# Designing a nanobody against an Hpt domain

The target was an Hpt (histidine phosphotransfer) domain-containing protein from Desulfovibrionaceae, and the sequence used may be just one domain of it.

Target sequence: MTSAPILDTAFGLRCVAGNEMLYRKLLAKFMTQQGNVVAAVQQALNEGDAGQAHALIHTLKGVSASLGLIRLSETARDMDARFKAGGDMTPLLPRLAEHLNETLQRVAVFLRPEA

The binding site lay mostly on helices, with a short loop from Ala17 to Asn19. It combined hydrophobic side chains, such as Leu22, Leu26 and Val63, with basic ones, such as Lys25 and Lys29. The binder was a nanobody of 126 residues.

Starting sequence: QVQLVESGGGLVQAGGSLRLSCAVSGRTLSELVMGWFRQAPGKEREFVAGIDGSSGTAYVADSAKGRFTISRDNAKNSVYLQMDSLKPEDTALYYCAAVVIDDDDIDLGGNLYSYWGQGTQVTVSS

Residues are numbered sequentially along each chain, without an antibody numbering scheme. All structures and effects below are predictions from a structural model, plausible but untested by experiment. Each mutant was made from the best design so far, called the template, and compared with it.

## Gly50→Glu

Gly50, in the binder's CDR2, only grazed target Ala17. Glutamate here was predicted to diminish binding greatly. The mutant had no reliable bound pose, perhaps because a long, charged side chain could not fit so close to the target's backbone.

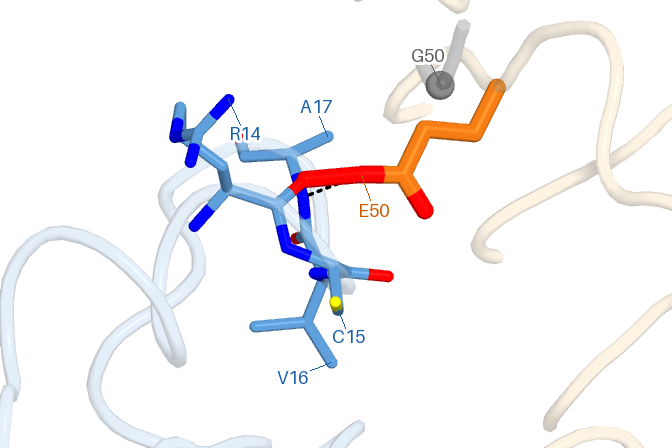
Gly50→Glu beside target Arg14, Cys15, Val16 and Ala17, with the old residue gray, the new one orange and the target blue. The close-ups each come from a single predicted structure, whose polar contacts are dashed; the text follows the consensus of the predictions, so the two can differ.

## Leu108→Lys

CDR3's Leu108 rested against target Lys29, Phe30 and Val63, and its backbone hydrogen-bonded to Gln33. The modelled interaction got weaker with lysine. Those contacts gave way to a backbone hydrogen bond with target Thr59, suggesting that the charge was unwelcome in this largely hydrophobic patch.

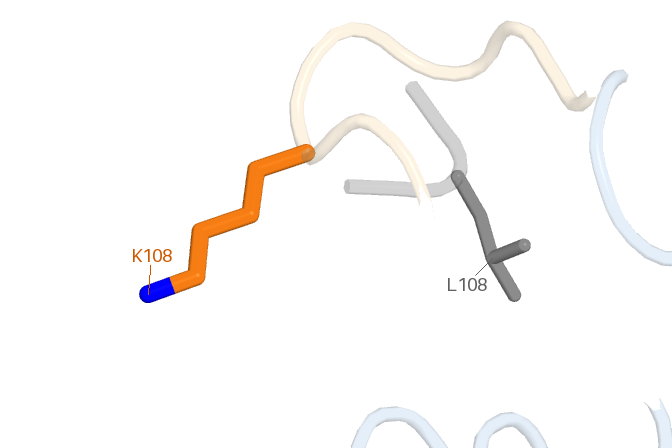
Leu108→Lys, with the old binder overlaid on the new pose and no target residue near enough to draw.

## Asp105→Tyr

Asp105 in CDR3 made only marginal contact with target Lys29. The mutation brought a predicted loss. Tyrosine found no lasting partner, and removing a negative charge near the target's lysines may have been the cost.

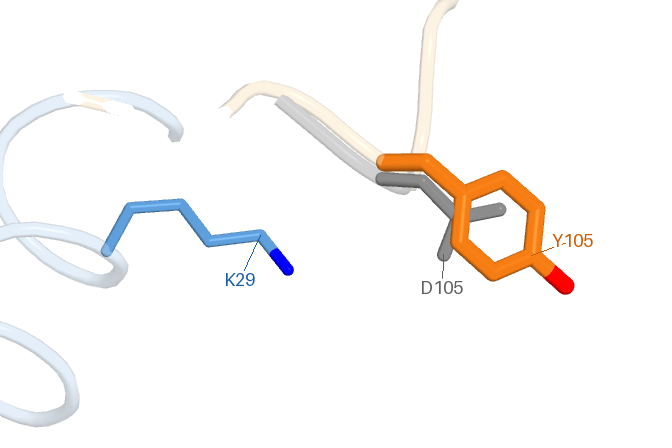
Asp105→Tyr near target Lys29.

## Asp104→Trp

Binder Asp104, also in CDR3, formed a salt bridge with target Lys25 and a backbone hydrogen bond with Lys29. The predicted effect of tryptophan was strongly negative. The backbone bond survived, but the salt bridge disappeared and binder Val99 came away from target Leu22. The charge pair probably helped hold the loop in place.

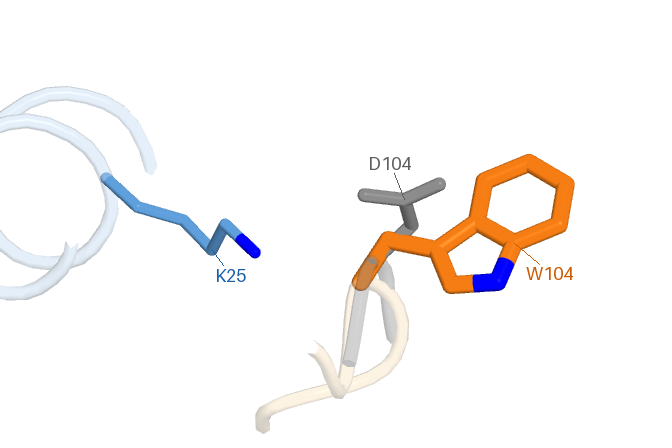
Asp104→Trp beside target Lys25.

## Asp52→Gly

In CDR2, Asp52 hydrogen-bonded to target Asn19. Removing its side chain caused a large predicted loss. The model could no longer place the binder with confidence, suggesting that this aspartate anchored CDR2 to the target's loop.

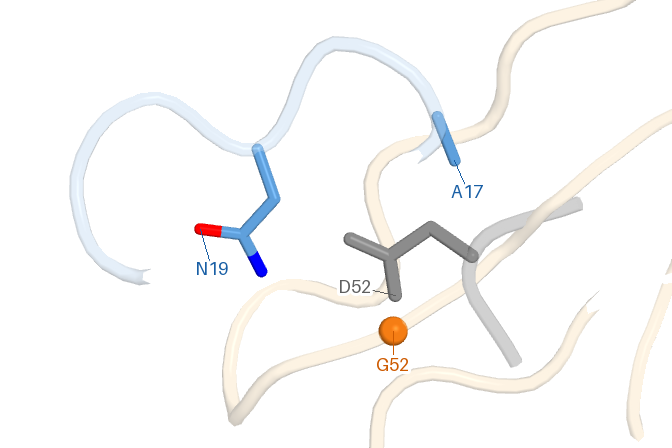
Asp52→Gly near target Ala17 and Asn19.

## Ile101→Phe

CDR3's Ile101 used its backbone to hydrogen-bond to target Lys25. Phenylalanine was predicted to diminish binding. The ring lay against target Leu22, and the bond to Lys25 passed to the backbone of binder Asp102. The bulkier residue may have shifted the loop unfavorably.

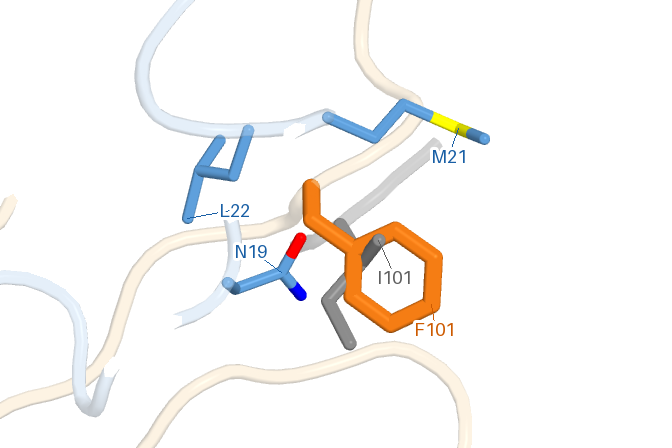
Ile101→Phe among target Asn19, Met21 and Leu22.

## Thr57→Asn

Thr57 in CDR2 just brushed target Ala17. Predicted binding stayed about the same. Asparagine made equally light contact, so this peripheral position seemed to accept either small polar residue.

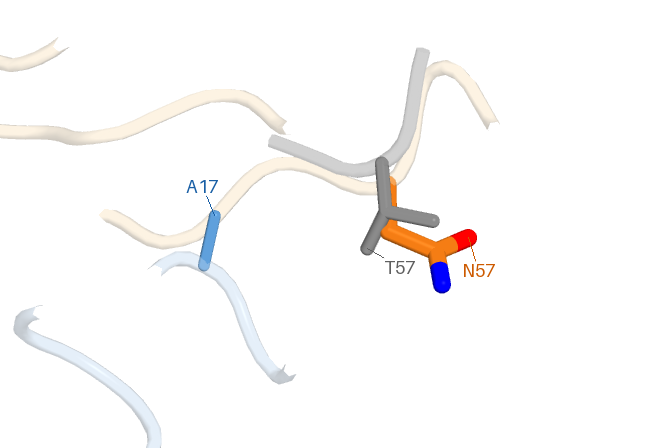
Thr57→Asn near target Ala17.

## Asp103→Leu

The backbone of CDR3's Asp103 hydrogen-bonded to target Lys25. With leucine, the predicted effect was negative. That bond was lost, as was the packing of binder Ile106 on target Leu26, although binder Asp107 gained a hydrogen bond to Gln33. A hydrophobic residue probably suited these basic surroundings less well.

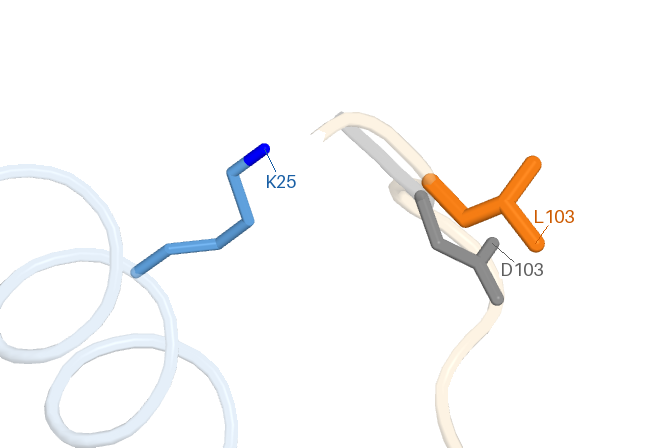
Asp103→Leu beside target Lys25.

## Asp52→Met

This mutation replaced the binder's hydrogen-bonding partner for target Asn19 with a flexible, nonpolar side chain. The modelled interaction got much weaker. As with glycine, no dependable pose emerged, so filling the space apparently could not substitute for the carboxylate.

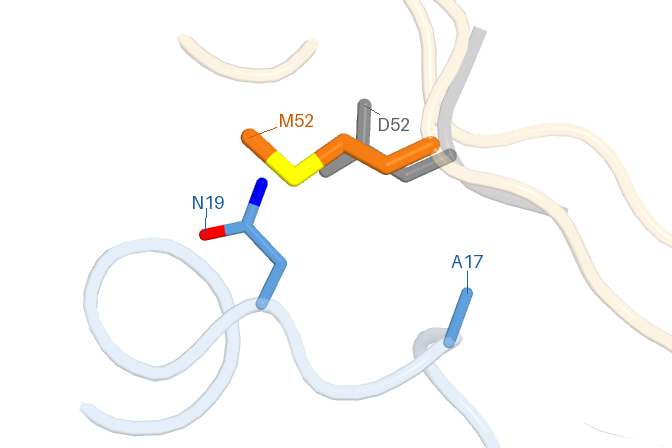
Asp52→Met near target Ala17 and Asn19.

## Gly50→Asn

Binder Gly50, still only grazing target Ala17, was given an amide side chain. This was predicted to boost binding, and the mutant became the template. Asn50 hydrogen-bonded to the backbone of target Arg14 and Cys15 and packed against Ala17. Elsewhere, binder Asp102 gained a salt bridge with Lys25, while binder Phe47 lost contact with Cys15. Shorter than glutamate, neutral and able to donate hydrogen bonds, asparagine probably matched the exposed backbone far better.

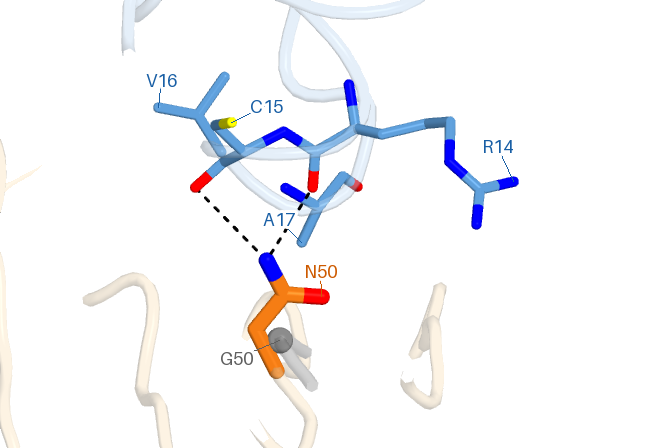
Gly50→Asn beside target Arg14, Cys15, Val16 and Ala17.

## Asp52→Asn

Here binder Asp52, hydrogen-bonded to target Asn19, kept its shape but gave up its charge. The result was a predicted loss. Asn52 only skimmed Ala17 and Asn19, without the hydrogen bond. Taken with the glycine and methionine mutants, this pointed to a need for the carboxylate itself.

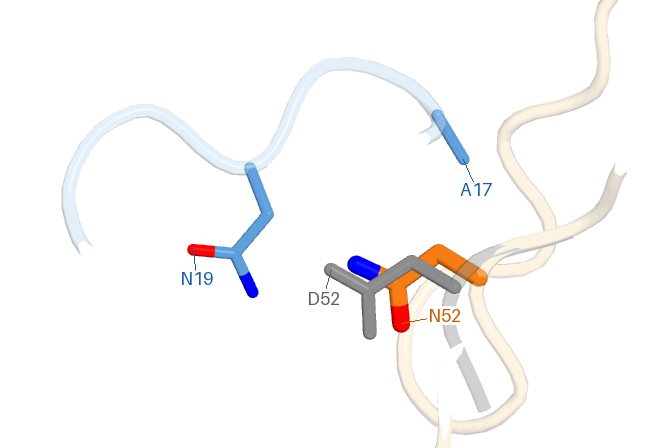
Asp52→Asn near target Ala17 and Asn19.

## Leu112→Arg

CDR3's Leu112 nestled against target Leu26, Ser66 and Leu67. Arginine weakened the modelled interaction. It kept those contacts, reached Val63 and hydrogen-bonded to Ser66, but binder Ile101, Asp104 and Ile106 lost their backbone bonds to Lys25, Lys29 and Gln33, respectively. Accommodating the long, charged side chain apparently disturbed the rest of the loop.

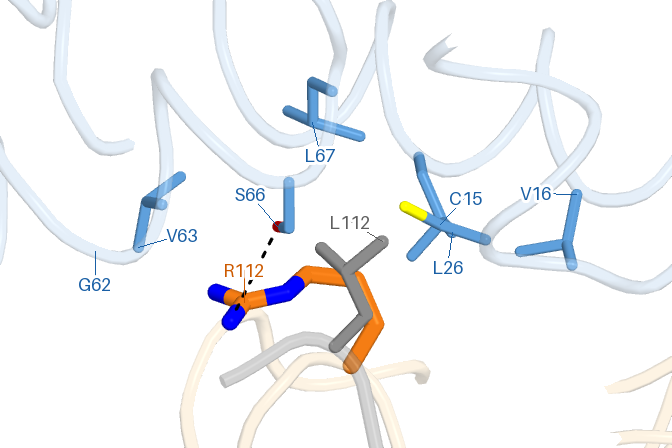
Leu112→Arg among target Cys15, Val16, Leu26, Gly62, Val63, Ser66 and Leu67.

## Leu108→Met

In the template, binder Leu108 contacted target Lys29, Phe30, Gln33 and Val63. Methionine left predicted binding essentially unchanged, and leucine was retained. Met108 preserved most of that packing and the backbone bond to Gln33, and also reached Leu26. Given the lysine result, hydrophobic character seemed to matter more than exact shape.

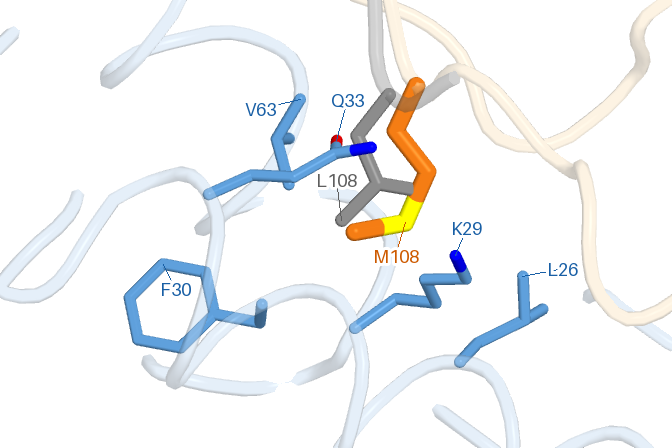
Leu108→Met among target Leu26, Lys29, Phe30, Gln33 and Val63.

## Val33→Ala

Val33 in CDR1 sat against target Val16 and Leu22. Shortening it was predicted to diminish binding sharply. Alanine lost Val16 and scarcely reached Leu22, probably leaving a gap in the hydrophobic packing.

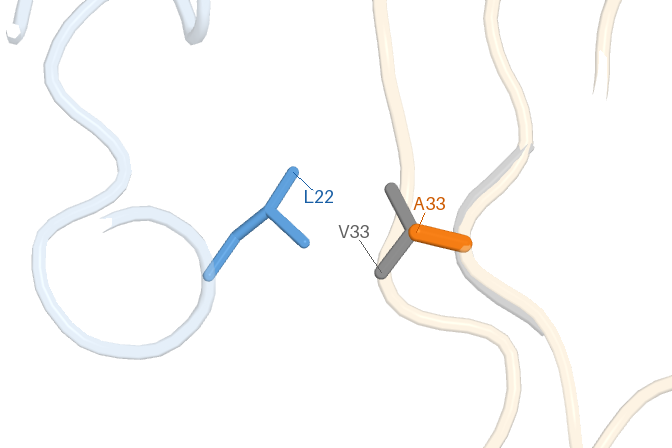
Val33→Ala near target Leu22, with the old binder overlaid on the new pose.

## Val33→Glu

The same binder valine, packed against target Val16 and Leu22, was exchanged for an acidic residue. The predicted loss was large. Glutamate still touched both partners, although binder Tyr59 lost contact with target Ala17. Burying a charge against nonpolar side chains was the likely penalty.

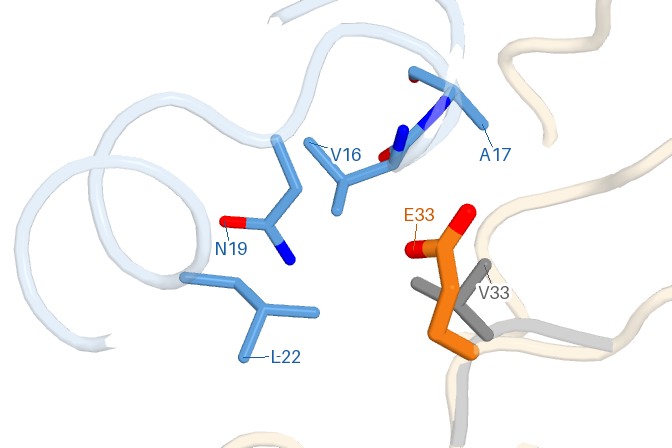
Val33→Glu among target Val16, Ala17, Asn19 and Leu22.

## Asn111→Ser

Asn111 in CDR3 had only slight contact with target Val63. Serine gave a predicted gain and was carried into the template. It touched Val63 just as lightly, so the contacts did not explain the improvement.

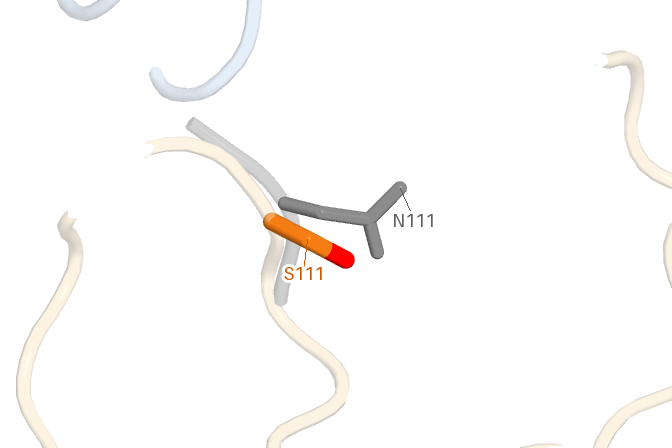
Asn111→Ser, with no target residue near enough to draw.

## Gly110→Pro

CDR3's Gly110 lay at the fringe of target Thr59, Gly62 and Val63. The modelled interaction got stronger with proline, and the mutation was kept. The ring packed against target His58 and Thr59, although binder Ile101 lost its backbone bond to Lys25. Proline probably helped by adding contact surface, and may also have stiffened the loop.

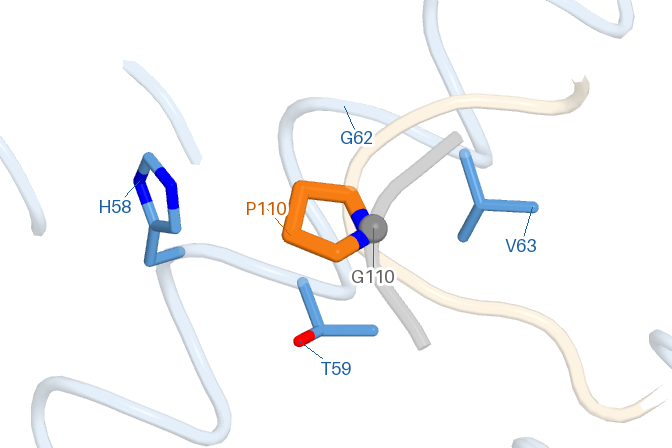
Gly110→Pro beside target His58, Thr59, Gly62 and Val63.

## The final design

The best design combined Gly50→Asn, Asn111→Ser and Gly110→Pro. It showed a large predicted gain over the starting nanobody, and its interface was modelled with confidence.

Final sequence: QVQLVESGGGLVQAGGSLRLSCAVSGRTLSELVMGWFRQAPGKEREFVANIDGSSGTAYVADSAKGRFTISRDNAKNSVYLQMDSLKPEDTALYYCAAVVIDDDDIDLGPSLYSYWGQGTQVTVSS

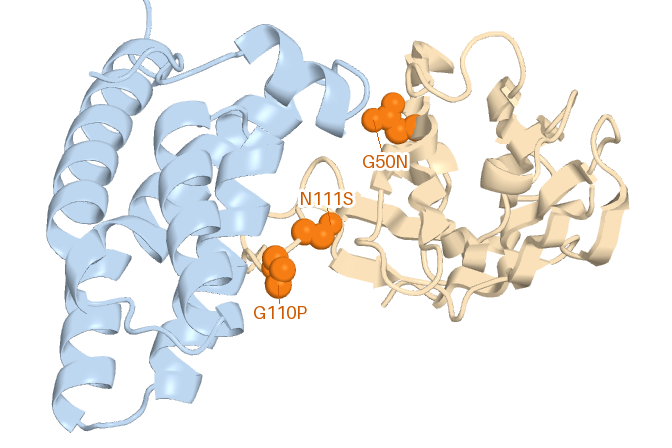
The final complex, with the target pale blue, the binder pale orange and the side chains that differ from the start shown as orange spheres.

## What this target wants from a binder

Around the target's Arg14–Asn19 stretch, the predictions favored precise polar contacts: asparagine at binder position 50 for the exposed backbone, and aspartate at 52 for Asn19. Beside target Lys25 and Lys29 they favored an acidic CDR3, with Asp102 and Asp104 forming salt bridges to Lys25 and Asp103 and Asp105 retained.

The hydrophobic surface was best served by nonpolar residues of suitable size: valine at binder position 33 against Val16 and Leu22, leucine or methionine at 108 against Phe30 and Val63, and leucine at 112 against Leu26 and Leu67. Proline at 110 added packing on His58 and Thr59, and serine was preferred at 111 for unclear reasons.

The predictions argued against placing charges at binder positions 33, 50, 108 or 112, shrinking Val33, enlarging Ile101, replacing Asp52, or trading the CDR3 aspartates for hydrophobic residues.